# Mutating a minibinder against PilZ

Our target is the pilus assembly protein PilZ from Sphingomonadaceae.

Here is its sequence: MSIASALGFRSRPDARQGGSRTRVLLQASLLANGRPMRVHLLDLSGSGALGHGDDPPQPGEIVWLVCKGSEILARTAWVRGNRFGLAFDTALPSAKLGPLLSEGRRALEAGGQTPAFA

And here is the minibinder we start from: SPEVERLEAEIRRLKEEGQAAYDAGEFDPEERRRFEMLVEFARRNAGKEGNFEDDPELYEIMLRSQRRHLEELLREMRERLAAEQQ

Here is the predicted structure of the unmutated complex.
Amino acid sequence: MSIASALGFRSRPDARQGGSRTRVLLQASLLANGRPMRVHLLDLSGSGALGHGDDPPQPGEIVWLVCKGSEILARTAWVRGNRFGLAFDTALPSAKLGPLLSEGRRALEAGGQTPAFA
Amino acid sequence: SPEVERLEAEIRRLKEEGQAAYDAGEFDPEERRRFEMLVEFARRNAGKEGNFEDDPELYEIMLRSQRRHLEELLREMRERLAAEQQ
Repeated sequence: MSIASALGFRSRPDARQGGSRTRVLLQASLLANGRPMRVHLLDLSGSGALGHGDDPPQPGEIVWLVCKGSEILARTAWVRGNRFGLAFDTALPSAKLGPLLSEGRRALEAGGQTPAFA
Repeated sequence: SPEVERLEAEIRRLKEEGQAAYDAGEFDPEERRRFEMLVEFARRNAGKEGNFEDDPELYEIMLRSQRRHLEELLREMRERLAAEQQ
């Protein structure tokens, strides 16, 4: 069911900041340490995101997340294998969060599957 | 490019203004944290335009976002200080 989320996301299930997280599928770029990295967002809330990529950032690294015309300053909360958690510097306003959630859910549904990530 | 040079100059000016506010203690705790994050990001990414050779538009997007965040931070600080003078 859930992949080791007890270690990487322990505080996430126990804390509600920026609203509930939503399963999405969004292509994005992560700008860190002077280089762009292609990633996918698998989970998104007003306060953070779950990402996946072949070249994840380092724990604690400050990154700039570029996704669908939104540019979000974040800190890398944890990294485990090809997965990583981002904590946004400032909670996303509804005007930015809503469209990302709508597009991310639509892309996930268009893919014909609901990934079992956790 | 001329647009990138313009953006970089504006970012430098905004960082100087922010540093002066920081040193003078004018930021509240959240503003101070945001400024520290923006400065740390800029320091770690300084001189790295070449890493965006395959995606120069992405580098420009990053600069526009940095400028916007600095402008918003300084505007919010000024509005808060003006309100506190009432």

Every structure and every effect on binding that follows is computed rather than measured.

## R44->N

In silico, R44->N should raise affinity for the target. Position 44, on the binder's second helix, only grazes target N33 and G34, whether it holds arginine or asparagine. The difference appears next door, where binder N45 now rests against target N33. Perhaps a shorter, neutral side chain lets its neighbor settle closer to this target loop. This candidate becomes the current lead.

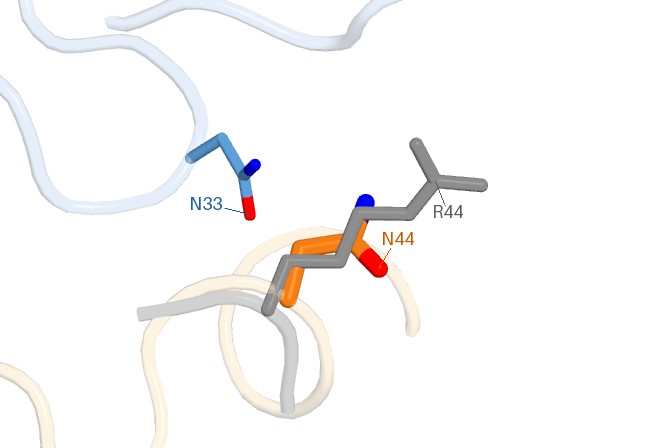
R44->N beside target N33, with the old side chain in gray, the new one in orange and the target in blue. The close-ups each come from a single predicted structure, whose polar contacts are dashed; the text goes by what most predictions agree on, which may be fewer bonds.

## S65->K

Predicted engagement of the target wanes with S65->K. Binder S65, on the third helix, hydrogen-bonds to target W64 and sits against both W64 and E71. You might expect lysine to pair with that glutamate, but the complex can no longer be modelled reliably. The site may be too tight for so long a side chain. We keep the serine.

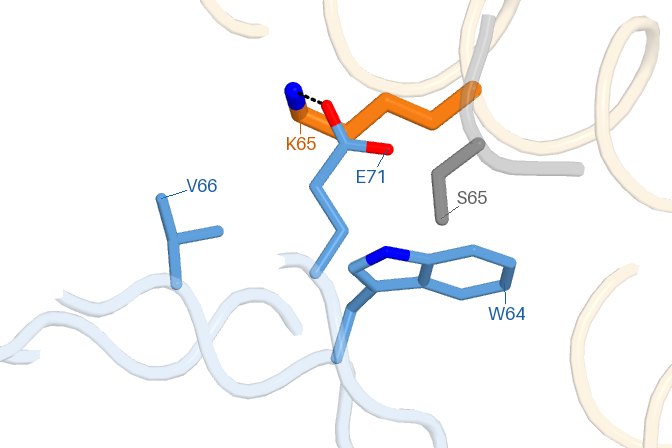
S65->K with target W64, V66 and E71.

## S65->V

Consider S65->V, which tends to worsen predicted binding. Valine still touches target W64 and E71, but it has no hydroxyl, and the hydrogen bond to W64 goes. Farther away, binder N45 loses target N33, while binder K48 and N51 lose their hold on target G34. A branched side chain here may nudge the whole binder out of position. The current lead stands.

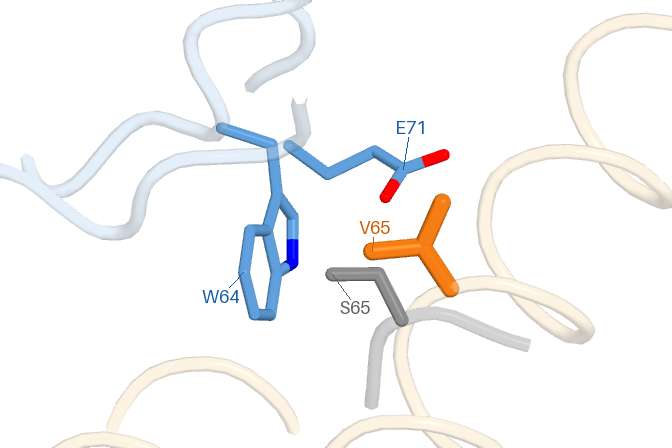
S65->V with target W64 and E71.

## K48->A

K48->A is predicted to be binding-neutral. Binder K48, in the loop after the second helix, hydrogen-bonds to target N33 and leans on G34. Alanine keeps only the G34 contact, and binder N45 also slips off target N33. Meanwhile, binder M37 reaches target R75 and binder F52 reaches target R35, so gains may offset losses. We stay with lysine.

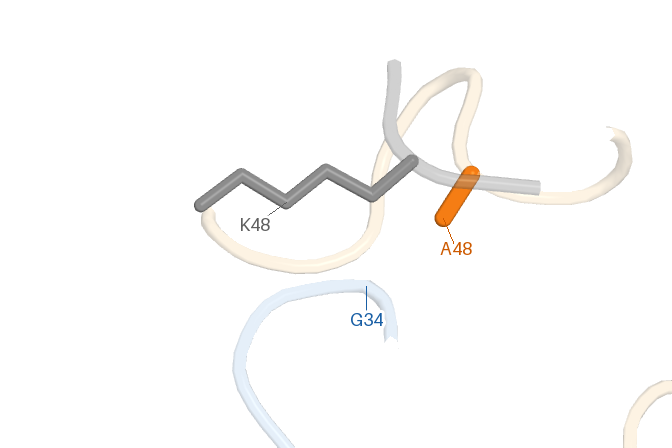
K48->A near target G34, with the old binder laid onto the new pose.

## S65->Q

In silico, S65->Q should sharply lower affinity for the target. Glutamine can form hydrogen bonds, yet it yields no trustworthy bound arrangement to compare with serine's fit against target W64 and E71. Lysine, valine and glutamine differ in chemistry, but all are bigger than serine and lack its hydroxyl, which suggests that small size, the hydroxyl or both matter here. Binder S65 stays.

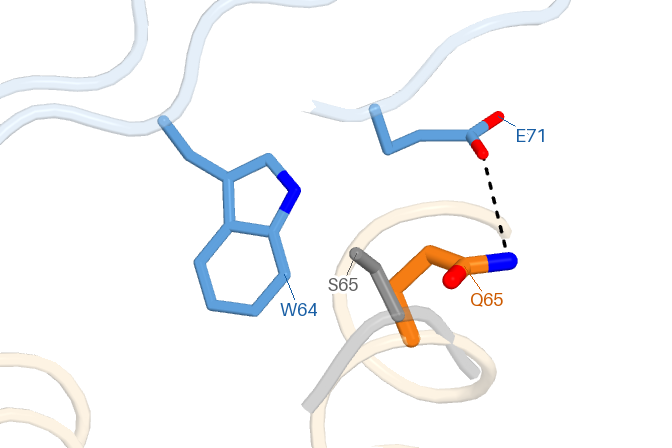
S65->Q with target W64 and E71.

## R34->H

Modelled engagement of the target persists essentially unchanged with R34->H. On the binder's second helix, arginine forms a salt bridge with target D89, and histidine replaces it with a hydrogen bond to the same residue. Apparently either polar partner will do, and a full positive charge is optional. We do not carry this mutation forward.

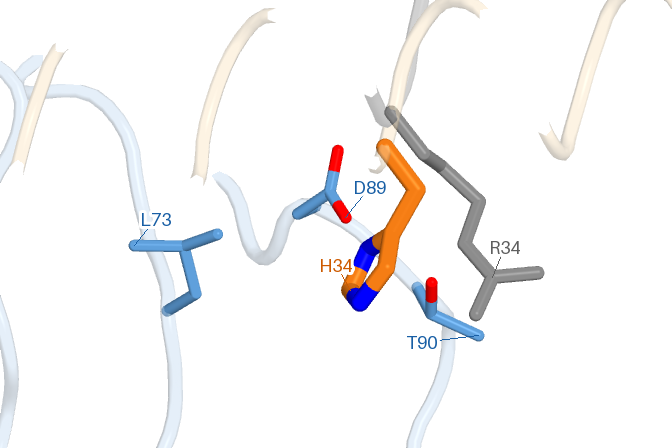
R34->H with target L73, D89 and T90.

## H69->Y

Consider H69->Y, which is expected to improve binding greatly. Histidine at this position on the third helix lies against target W64. Tyrosine keeps that contact, extends to target L73 and hydrogen-bonds to target D89. The likely advantage is that its ring covers a hydrophobic patch while its hydroxyl reaches the carboxylate beyond.

The surroundings adjust too: binder M37 gains target R75, binder L38 leaves target W64 and L73, and binder N45 stops resting on target N33. This candidate, carrying R44->N/H69->Y, becomes the current lead.

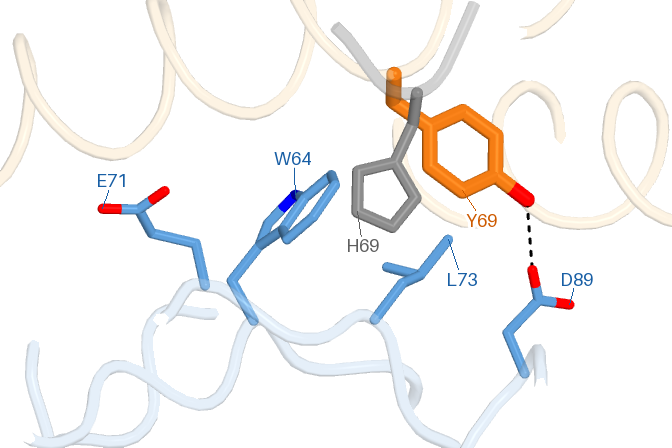
H69->Y with target W64, E71, L73 and D89.

## Q66->T

Q66->T is computed to be binding-neutral. Binder Q66, on the third helix, lies alongside target W64, and threonine makes a hydrogen bond to that tryptophan instead. A new hydrogen bond need not be a net gain, since polar groups give up water to form one. The current lead keeps its glutamine.

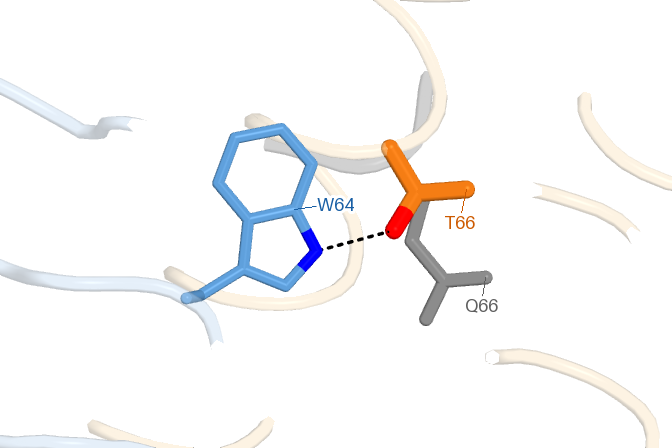
Q66->T beside target W64.

## E40->Q

In silico, E40->Q should lower affinity for the target. Binder E40, on the second helix, rests on target I62 and forms a salt bridge with target R75. Glutamine has nearly the same shape and preserves the I62 contact, but the salt bridge disappears. That points to the negative charge as the useful feature. Binder N45 regains target N33, evidently without making up the difference, and we keep the glutamate.

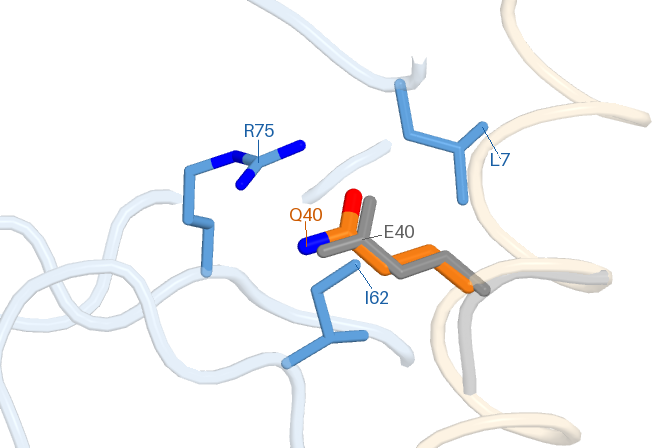
E40->Q with target L7, I62 and R75, the old binder laid onto the new pose.

## N51->G

Predicted engagement of the target intensifies with N51->G. In the binder's loop, asparagine sits against target G34 and R35, whereas glycine only brushes those residues and P36. So why would less contact help? The neighboring binder F52 now reaches target L31. Glycine allows backbone angles that other residues find costly, so it may let the loop seat that ring on a hydrophobic surface. The current lead is now R44->N/N51->G/H69->Y.

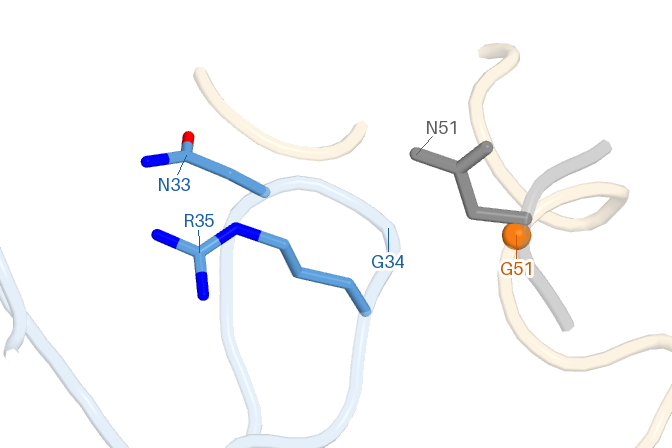
N51->G with target N33, G34 and R35.

## R13->A

Consider R13->A, which tends to leave predicted binding alone. Position 13 is on the binder's first helix, and neither arginine nor alanine makes lasting contact with the target there. That fits a position outside the interface, and the current lead stays as it is.

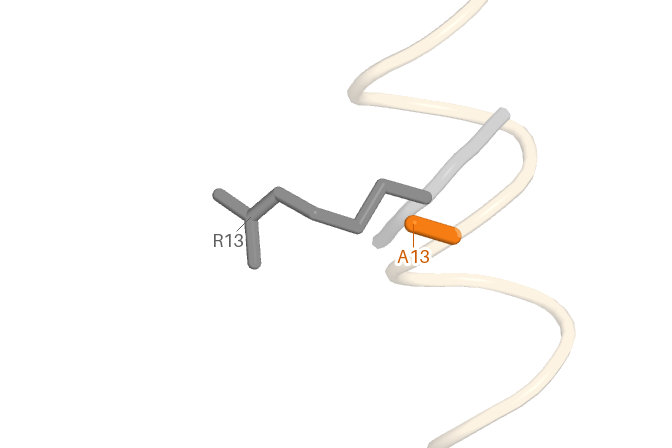
R13->A, with no target residue near enough to be drawn.

## I61->L

I61->L is a large predicted loss for binding. Both side chains, on the binder's third helix, touch target V66 and E71, so the local contacts do not explain it. The losses are remote: binder F41 and N45 come away from target A32, and binder F52 from target R35. Leucine branches one carbon farther out than isoleucine, and that change of shape might tilt the binder. We keep the isoleucine.

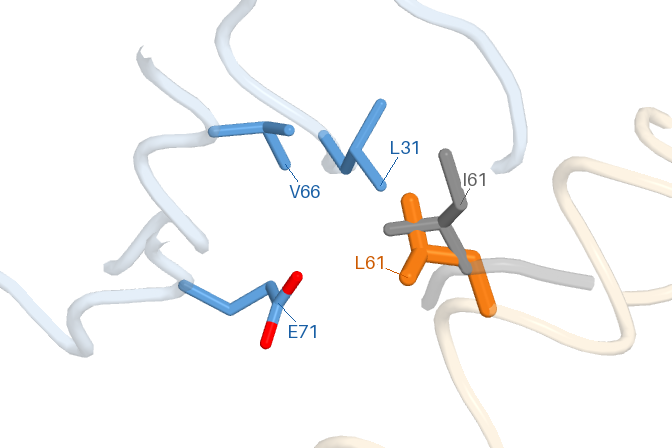
I61->L with target L31, V66 and E71.

## Y69->M

In silico, Y69->M should lower affinity for the target. Like tyrosine, methionine reaches target W64 and L73, but it loses both the packing and the hydrogen bond with target D89. Binder L38 picks up target L73 and binder F41 picks up target V63, without rescuing the candidate. Hydrophobic coverage seems to be only part of what tyrosine offers, and it stays in the current lead.

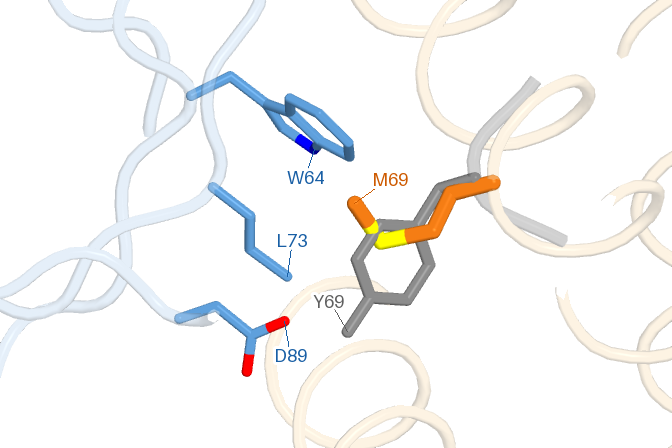
Y69->M with target W64, L73 and D89.

## E40->P

Computed engagement of the target wanes steeply with E40->P. Where glutamate holds target I62 and R75, proline leaves us without a dependable model of the complex. Like glutamine, it removes the charge. It also lacks the backbone NH that a helix needs, so distortion of the binder's second helix could explain the heavier penalty. We set this candidate aside.

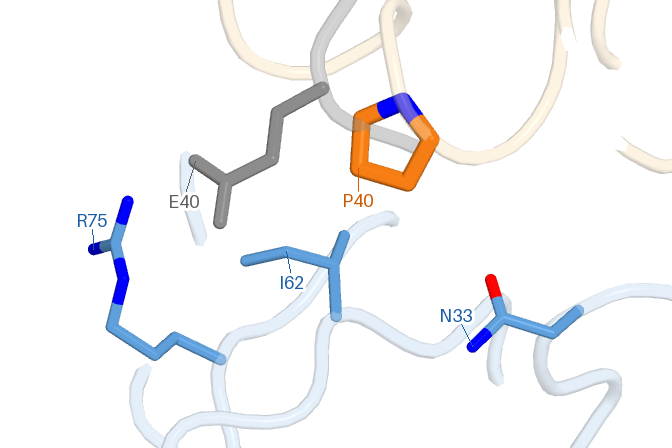
E40->P with target N33, I62 and R75.

## Y69->I

Consider Y69->I, which is expected to worsen binding severely. Isoleucine retains target W64 but reaches neither L73 nor D89. Binder R34 takes up target D89 and T90, and binder L38 meets target L73, while binder F41 loses target A32. Compare the series at position 69: methionine gives up target D89, and isoleucine gives up L73 as well and fares worse still. Reach across this patch appears to matter, so we retain tyrosine.

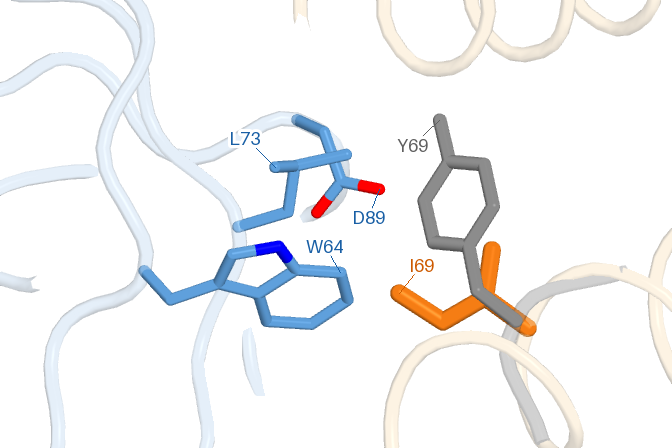
Y69->I with target W64, L73 and D89, the old binder laid onto the new pose.

## Q66->G

Q66->G is binding-neutral in the predictions. Glycine leaves only a trace of glutamine's contact with target W64. Binder F41 trades target A32 for V63, binder N45 loses target A32, and binder K48 loses target N33. Since threonine and glycine are both tolerated, the side chain at binder position 66 probably contributes little. The current lead is unchanged.

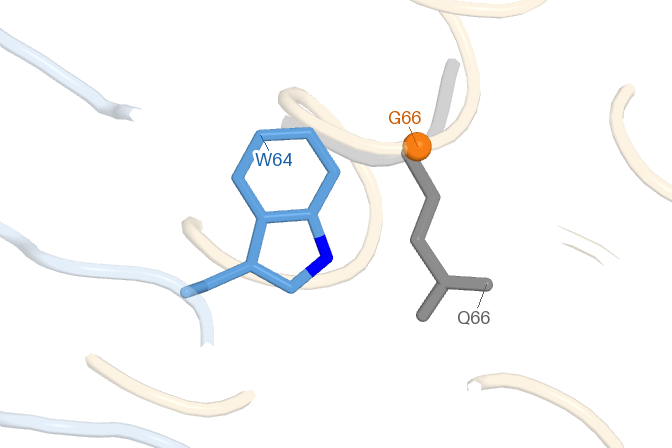
Q66->G beside target W64.

## L58->Q

In silico, L58->Q should not appreciably alter affinity for the target. Leucine, early in the binder's third helix, lies against target L31 and P36, and glutamine does the same. Around target G34, a hydrogen bond from binder N45 gives way to one from the backbone of binder F52, and binder I61 gains target L31. Position 58 may be exposed enough to accept a polar tip. We keep the leucine.

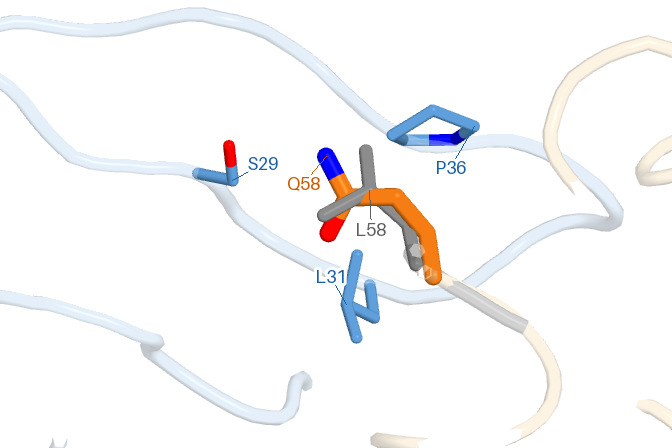
L58->Q with target S29, L31 and P36.

## L58->F

Predicted engagement of the target holds about steady with L58->F. Phenylalanine keeps leucine's contacts with target L31 and P36 and spreads onto target S29 and R38. The wider footprint brings no clear benefit, perhaps because these added partners are polar and offer little hydrophobic surface to bury. This mutation is not carried forward.

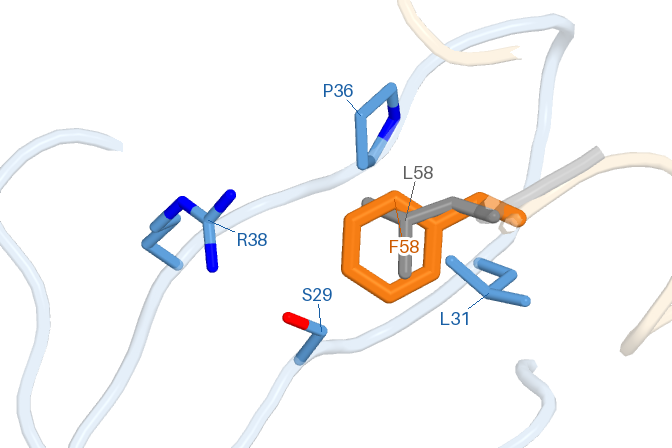
L58->F with target S29, L31, P36 and R38.

## R44->N/N51->G/H69->Y

The best design overall carries R44->N/N51->G/H69->Y. It is predicted to bind far better than the starting design, and its interface is modelled with confidence.

Here is its sequence: SPEVERLEAEIRRLKEEGQAAYDAGEFDPEERRRFEMLVEFARNNAGKEGGFEDDPELYEIMLRSQRRYLEELLREMRERLAAEQQ

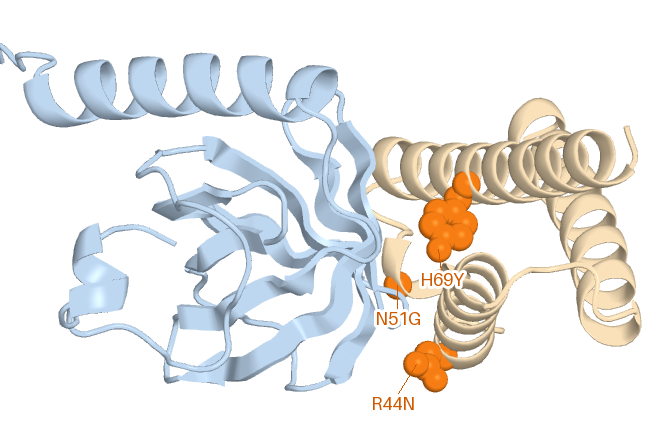
The whole final complex, with the target in pale blue, the binder in pale orange and the side chains that differ from the start as orange spheres.

So what does PilZ want from a binder? Along the binder's third helix, the predictions favor tyrosine at 69, spanning target W64 and L73 to hydrogen-bond with D89. They favor a small serine at 65, against target W64 and E71, and isoleucine at 61, against target V66 and E71. On the second helix they favor a negative charge at 40, facing target R75, and asparagine over arginine at 44. In the loop they favor glycine at 51, possibly because it helps binder F52 reach target L31.

Binder M37, F41, F52 and M62 supply further hydrophobic contact, and binder N45 hydrogen-bonds to the backbone of target N33 and G34. Binder R33 and R68 form salt bridges with target D89 and E71, respectively. None of these is mutated here, so their importance is inferred from the modelled structure alone. Binder positions 13, 34, 48, 58 and 66 tolerate the replacements tried, without clear gain.

The predictions advise against enlarging binder S65, removing the charge at 40 or putting proline there, and exchanging Y69 for an aliphatic side chain. At position 61, they disfavor even the seemingly mild step from isoleucine to leucine.